# Designing a minibinder against RimM

The target is ribosome maturation factor RimM from Alkalibaculum.

Target sequence: MNEKLIVGKIGAPHGIKGEIKVFPLTDDPSRFEALRKVYVKSKEDYEEFEISSVKYNGPHLILKLEEINDRNDADRLKNKYLEISREDGISLEEDEYYIVDLIGLEVYEDGVKLGVLKDVISTGGTDLYEIQTEEKIMLVPAVSQYILKIDMDNRRIEASIPEGLKEL

Starting binder: DDHDDRIDRIAELLLLLSALLSAILERAADDDEARRIIAQILPAAKNADNPEDILKLVQALYKFYRPIRRRNDDDGPETDYYRRRR

In silico complex, binder last:
């Protein structure tokens, strides 16, 4: 299991005093106001930073990290992902799931295993589940007619997939 | 009834086509890439009125999606996105 959650992508430095642009990758960008510890992955390890200020600027945020105090240091973080610990993640409602927790679940139809969820393709509307079977990939719209139940306790998805969608 | 089954299959495949097209266009690097993808599927889409032709469009779009997905993949952990499911 991954121990961190991605909340944004780091862009160019902002100014000369170490501020960074961050493009939110969360449904609620205002959550950054409550965050304190954030992480950036470096090879096999994480660098820890502390947020001292958050500003909003159109489609992105301007963050100041305590440990980053000049433009050159900010520039080394460019194009990396900003992450938080799972404990700092948004509390989910009963029928809500992080995508990271859905990937790897086994997909069943009428008691028969069809495959494993390999990815969720996010759109501006209906998402697609990318399901790997033994022979092929199935793309299934994530609608209640097709995705009947997500059982995290048993790590399985119950589905009813039209035959026409099994032919990809 | 065979007519109802064919309409249902078309509707199912159109939902898939629409979602996949949205995913591709959202991730296109620029307007030129988006136009190239549309131009490549347009001849087939012009005459697609049966499930088999629509499935071919879906397959073609998925082939476009895969390299775009790989280009936009990161090495990091999973995102802090949530999805409501039923």
């Amino acid at each position: 299991m991954n121990e961190k959650l991605i909340v944004g992508k780091i862009g160019a430095p902002h100014g000369i005093k170490g501020e960074i642009k961050v493009f939110p990758l969360t449904d609620d960008p205002s959550r950054f106001e409550a965050l304190r510890k954030v992480y950036v992955k470096s090879k096999e390890d994480y660098e820890e930073f502390e947020i001292s200020s958050v500003k909003y600027n159109g489609p992105h945020l301007i963050l100041k990290l305590e440990e980053i105090n000049d433009r050159n240091d900010a520039d080394r973080l460019k194009n990396k992902y900003l992450e938080i610990s799972r404990e700092d993640g948004i509390s989910l409602e009963e029928d809500e799931y992080y995508i990271v927790d859905l990937i790897g679940l086994e997909v069943y139809e009428d008691g028969v295993k069809l495959g494993v969820l390999k990815d969720v393709i996010s759109t501006g509307g209906t998402d697609l589940y990318e399901i790997q079977t033994e022979e092929k990939i199935m793309l299934v719209p994530a609608v209640s007619q097709y995705i009947l139940k997500i059982d995290m306790d048993n790590r399985r998805i119950e589905a009813s997939i039209p035959e026409g969608l099994k032919e990809l | 009834d065979d007519h109802d089954d064919r309409i249902d299959r078309i509707a199912e495949l159109l939902l898939l086509l629409s979602a996949l097209l949205s995913a591709i266009l959202e991730r296109a690097a620029d307007d030129d890439e988006a136009r190239r993808i549309i131009a490549q599927i347009l001849p087939a889409a012009k005459n697609a009125d049966n499930p088999e032709d629509i499935l071919k469009l879906v397959q073609a779009l998925y082939k476009f999606y895969r390299p775009i997905r790989r280009r936009n993949d990161d090495d990091g952990p999973e995102t802090d996105y949530y999805r409501r499911r039923r």

All structures and effects on binding described here come from computational prediction, not from laboratory measurement.

## The binder's C-terminal tail

Trial 1 makes the replacement R85T, which is predicted to be advantageous. In the binder's tail, Arg85 forms a backbone hydrogen bond with target Asp95, a salt bridge with Asp127 and a packing contact with Ile150, whereas Thr85 only grazes Asp95. These losses do not explain the gain. The variant becomes the incumbent, the design that subsequent trials build on and are compared with.

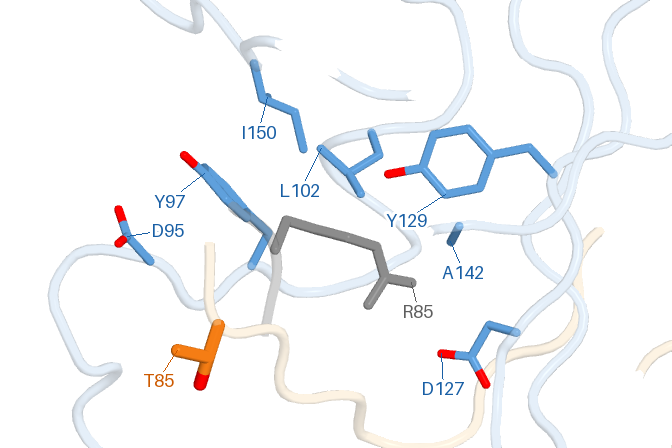
R85T near target Asp95, Asp127 and Ile150, with the old side chain gray, the new one orange and target residues blue. Only one of the repeated predictions is pictured each time, with dashes for its possible hydrogen bonds; the text goes by what most predictions agree on, which may be fewer bonds.

In trial 2, Y81S is predicted to be tolerated, with no real gain, so the incumbent stays. Binder Tyr81 only brushes target Leu25 and Tyr98. In a shifted pose, Ser81 makes a backbone hydrogen bond with target Ile99, which suggests that the aromatic ring is dispensable.

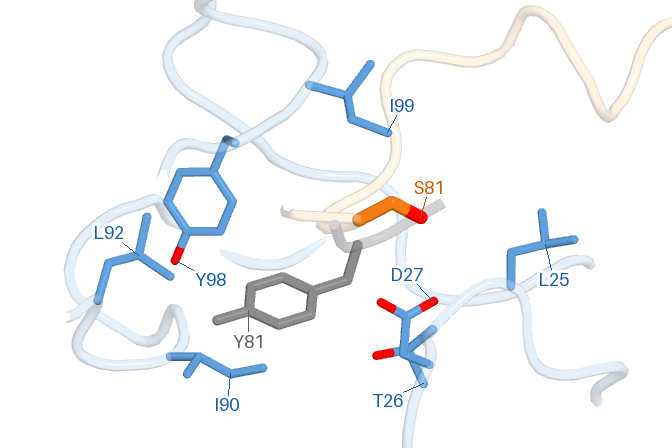
Y81S beside target Leu25, Tyr98 and Ile99.

## Helix 1 and the tail

Trial 3 combines L15V, A23Q and R86E, and is far inferior by the score. On helix 1, Val15 keeps leucine's contact with target Pro141 but not Val143, while Gln23 reaches target Ile121 and the Ser122 backbone, where alanine made only light contact nearby. In the tail, Glu86 loses arginine's hydrogen bond to the backbone of target Leu148. The pose shifts, and the blame cannot be divided among the replacements.

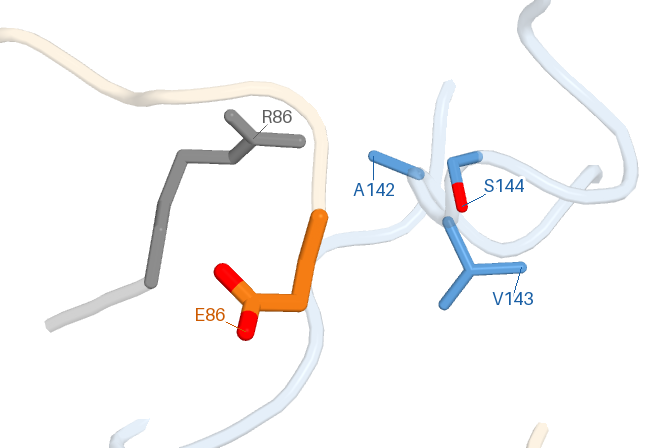
R86E near target Ala142, Val143 and Ser144, with the old binder overlaid on the new pose.

L16F, L20A and R83Q, in trial 4, are predicted to be severely damaging. Binder Leu16 had rested against target Pro141 and Leu165, while Leu20 and the tail's Arg83 made only glancing contacts. The variant has no reliable pose, so its contacts cannot be read. A rigid phenylalanine ring may be too bulky at 16, though that is only an inference.

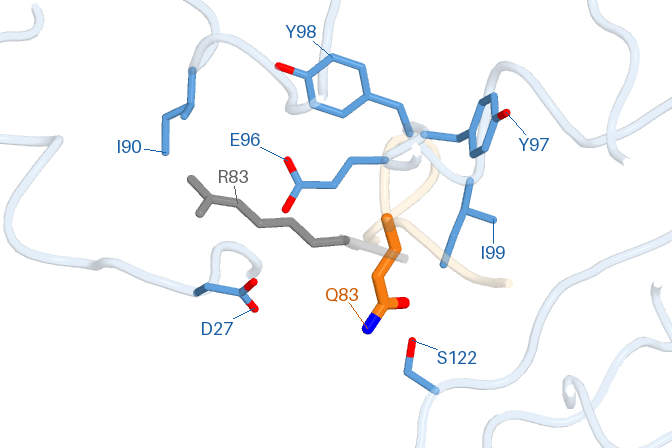
R83Q near target Asp27 and Tyr97, with the variant overlaid on the earlier design's pose.

Trial 5 pairs L20V with R86L and is expected to hurt. Binder Val20, like the leucine before it, hardly meets target Leu128 and Leu139. Leu86 skims target Asp95, Ile147 and Ile150, but lacks the bond to Leu148. A leucine side chain cannot donate hydrogen bonds as arginine can, which may contribute.

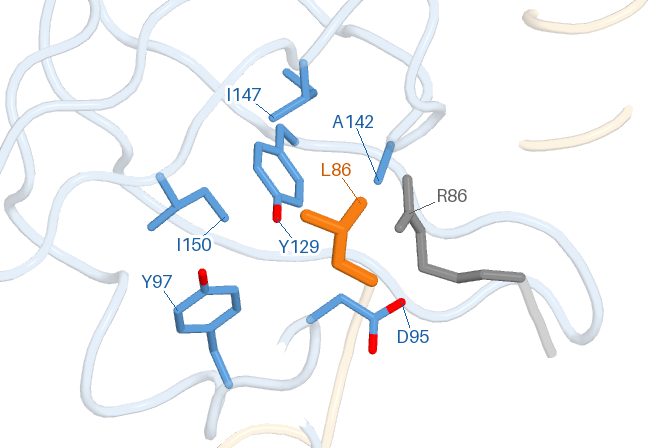
R86L near target Asp95, Ile147 and Ile150, with the old binder overlaid on the new pose.

With E26R and I54V, trial 6 scores about level and is not kept. Binder Glu26 lies against target Thr123 and hydrogen bonds to the Gly124 backbone; Arg26 simply packs against both. Position 54, on helix 3, has no lasting target contact either way. This loop of the target seems to accept either charge beside it.

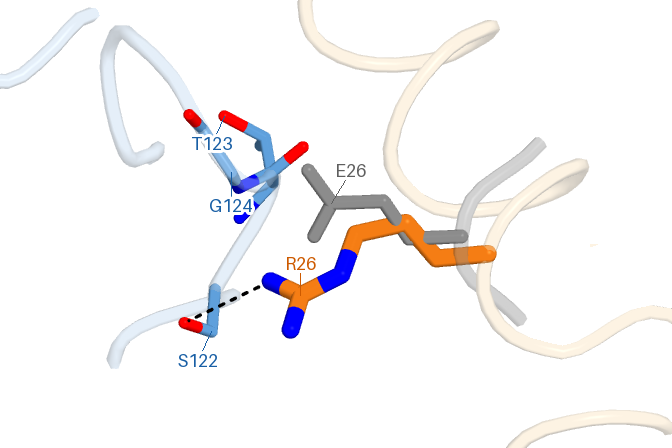
E26R beside target Ser122, Thr123 and Gly124.

Trial 7 tries A23T and R27L, and is predicted to be highly damaging. Binder Thr23 gains contacts with target Ile121 and Thr123 and a hydrogen bond to the Ser122 backbone. Leu27 loses arginine's bond to that backbone and finds no steady partner. As in trial 3, a larger residue at 23 adds contacts in a poorer design, although neither trial isolates it.

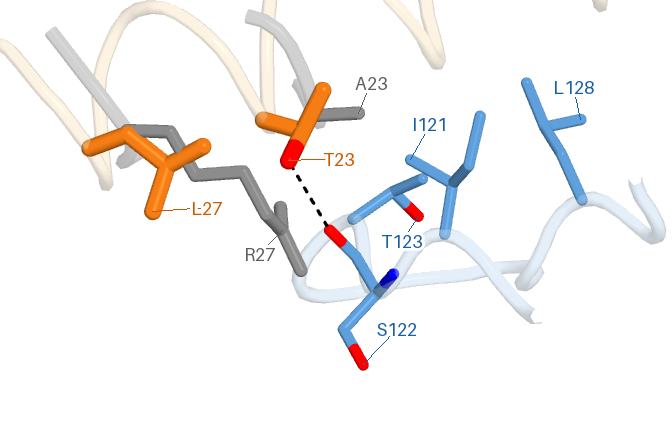
A23T and R27L near target Ile121, Ser122 and Thr123.

The replacements in trial 8 are E12R, L16Y and T79N, and the result is far inferior by the score. Previously, binder Glu12 lay against target Pro162, Leu16 met Pro141 and Leu165, and Thr79 had no stable contact. Now no dependable pose emerges. This echoes the other aromatic at 16, although the accompanying replacements could also be responsible.

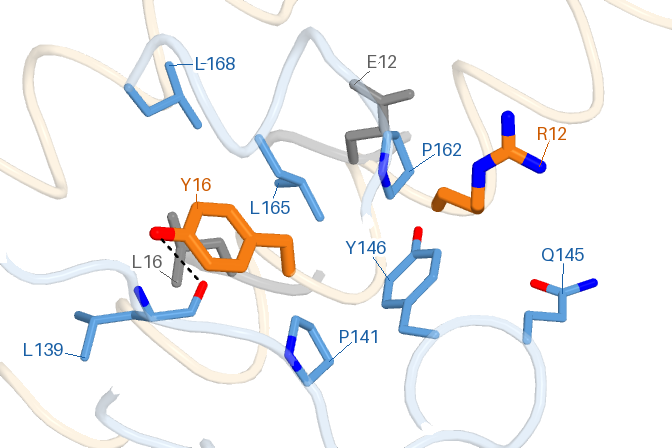
L16Y and E12R near target Pro141, Pro162 and Leu165.

D75N and Y81R are predicted to be tolerated in trial 9, leaving the incumbent in place. Binder Asn75 gives up aspartate's faint contacts with the target. Arg81 trades tyrosine's light touch for a backbone hydrogen bond with target Val100 and packing against Ile103. Again, position 81 appears undemanding about its side chain.

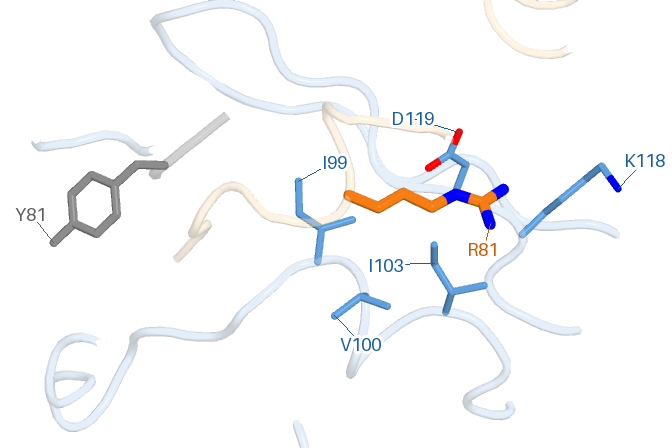
Y81R near target Val100 and Ile103, with the old binder overlaid on the new pose.

## Helix 3, the tail and the start of helix 1

Trial 10 introduces V58R and D75E, which are expected to hurt badly. On helix 3, Val58 just reaches target Leu168, whereas Arg58 presses against both Leu139 and Leu168, and the pose moves. Binder Glu75 makes no persistent contact. Since Asn75 was tolerated without one, the likelier problem is a long, charged side chain against hydrophobic leucines.

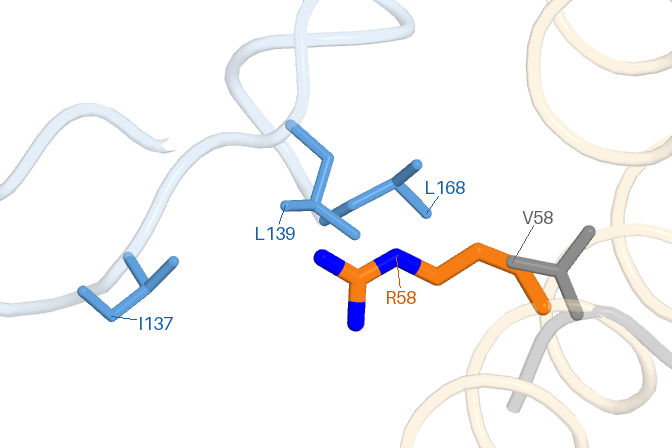
V58R beside target Ile137, Leu139 and Leu168.

In trial 11, E78K with R84Q is predicted to be neutral and is not carried forward. Binder Lys78 forms a salt bridge with target Asp119, where glutamate had no steady contact. Gln84 replaces arginine's marginal contacts with hydrogen bonds to the backbones of target Asp95 and Ile147. New polar bonds may merely repay the cost of displacing water.

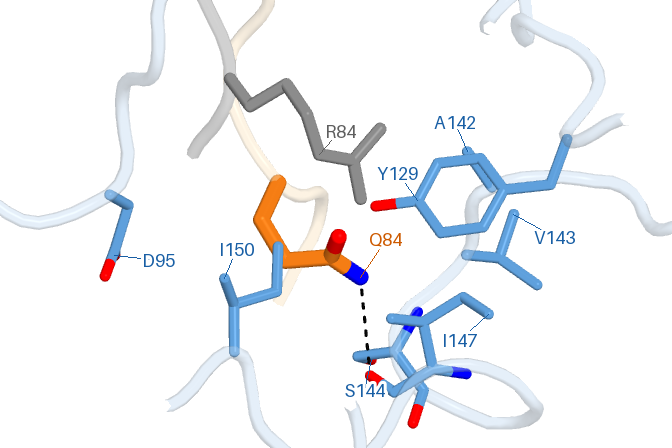
R84Q near target Asp95 and Ile147.

A19F and D80L make trial 12 much inferior by the score. Binder Ala19 sits against target Leu128; Phe19 also spreads onto Thr126 and Pro141, while binder Leu15 loses Pro141 and Val143. In the tail, Leu80 drops aspartate's contact with target Leu25 and only grazes Ile6. The ring may crowd its helix neighbors off the surface, but its effect is not isolated.

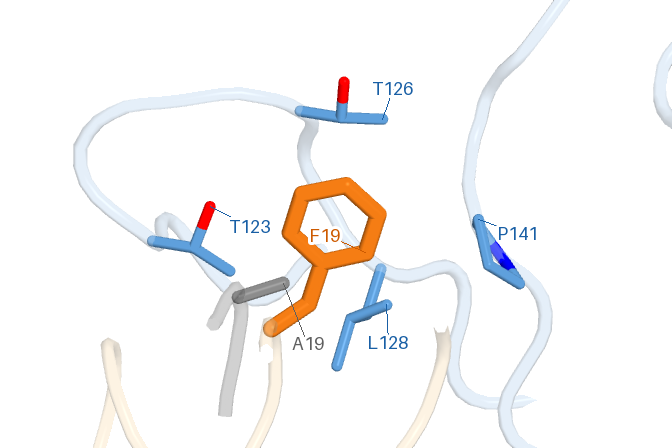
A19F against target Thr126, Leu128 and Pro141.

Trial 13 tests R9L alone, and it is predicted to be damaging. In the incumbent, Arg9 on helix 1 has no steady target contact. Leu9 gains one with target Gly164, but binder Leu16 loses Leu165, among other rearrangements. Arginine may suit the nearby acidic target Glu167, with which it formed a salt bridge in the starting design.

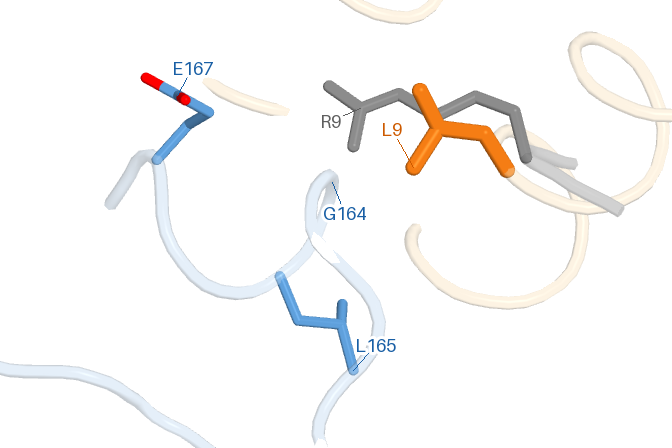
R9L near target Gly164, Leu165 and Glu167.

## The helix 1 face and the tail's backbone

Trial 14 brings together L16V, E26R and R83S, and is expected to help; it becomes the incumbent. In a shifted pose, binder Val16 keeps target Pro141 and Leu165 and adds Leu128 and Leu139. Arg26 stays on target Thr123, with a hydrogen bond to Ser122 in place of glutamate's to Gly124. Ser83 forms a backbone hydrogen bond with target Tyr97 and also bonds to Asp127, where arginine was only loosely engaged.

Smaller side chains may let both helix and strand settle closer. The credit is shared, though E26R's level showing in trial 6 points toward the other replacements.

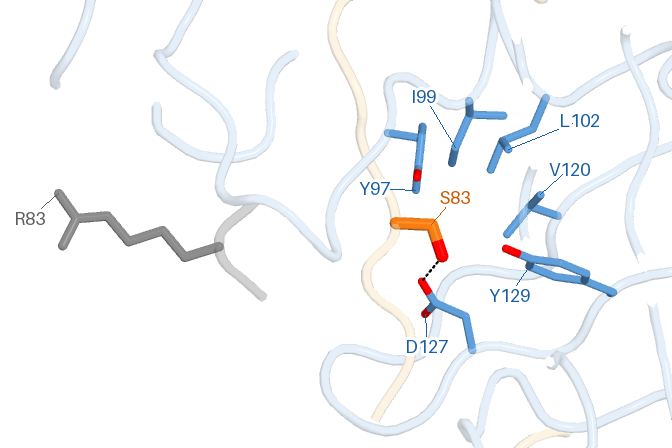
R83S near target Tyr97 and Asp127, with the old binder overlaid on the new pose.

E12D and D80L, in trial 15, are predicted to be tolerated, and the incumbent stands. Binder Asp12 retains glutamate's contacts with target Pro162 and Leu165 and adds a hydrogen bond to Tyr146. Leu80 keeps aspartate's packing with target Leu5, Val7 and Thr26, but loses its hydrogen bonds to Ile6 and Thr26 and its salt bridge with Arg31. Either those bonds matter little or Asp12 compensates. The result also shifts suspicion in trial 12 toward Phe19, albeit on a different incumbent.

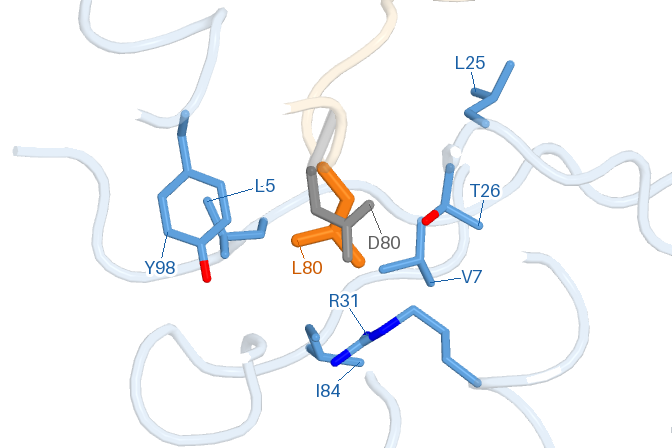
D80L near target Leu5, Val7, Thr26 and Arg31.

Trial 16, with E12Q and Y81K, is superior by the score and is kept. Binder Gln12 touches target Pro162 and Leu165 just as glutamate did. Lys81 preserves the backbone hydrogen bond with target Ile99 but sheds tyrosine's packing on Leu25, Thr26 and Asp27. The contacts do not account for the gain, though a more positive binder might suit this acidic target.

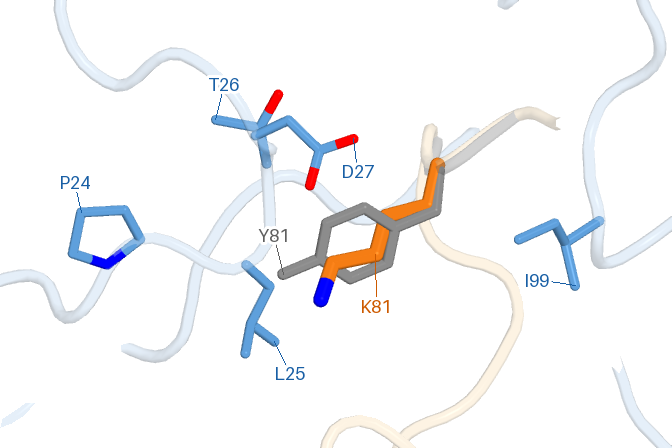
Y81K near target Leu25, Thr26, Asp27 and Ile99.

## What RimM wants from a binder

The best design overall carries E12Q, L16V, E26R, Y81K, R83S and R85T. It is far superior to the start by the score, and its interface is predicted with confidence.

Final binder: DDHDDRIDRIAQLLLVLSALLSAILRRAADDDEARRIIAQILPAAKNADNPEDILKLVQALYKFYRPIRRRNDDDGPETDKYSRTR

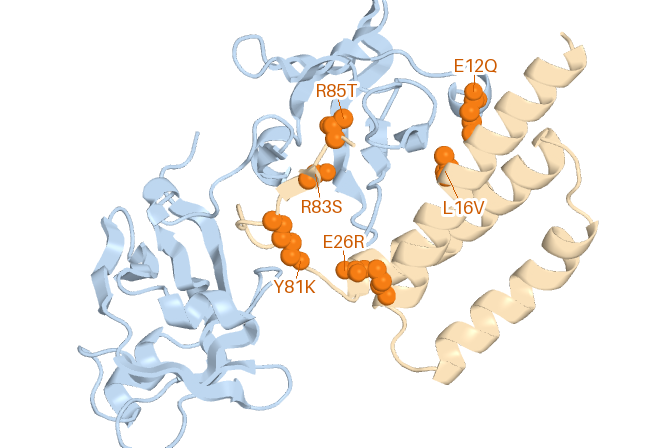
The final complex, with the target pale blue, the binder pale orange and side chains that differ from the start as orange spheres.

The predictions favor compact aliphatic side chains on helix 1. Binder Val16 sits among target Leu128, Leu139, Pro141 and Leu165, supported by binder Leu15, Ala19 and Leu20, with Gln12 at the edge. Further along, the polar Ser22 and Arg27 bond to the backbones of target Thr123 and Ser122. On helix 3, hydrophobic Val58 meets target Leu168, Tyr62 combines packing on Leu139 with a hydrogen bond to Glu130, and Arg69 pairs with Asp119.

In the tail, the predictions favor backbone pairing: binder Asp80, Lys81, Ser83 and Thr85 bond to target Ile6, Ile99, Tyr97 and Asp95, respectively. Small hydroxyl side chains suit 83 and 85, position 81 accepts several kinds, and Tyr82 supplies aromatic packing against target Ile90, Leu92 and Tyr98.

They disfavor leucine at binder position 9. With less certainty, because the replacements came in groups, they also argue against aromatics at 16 or 19, larger residues at 23, smaller ones at 20, arginine at 58, and giving up the arginines at 27 or 86.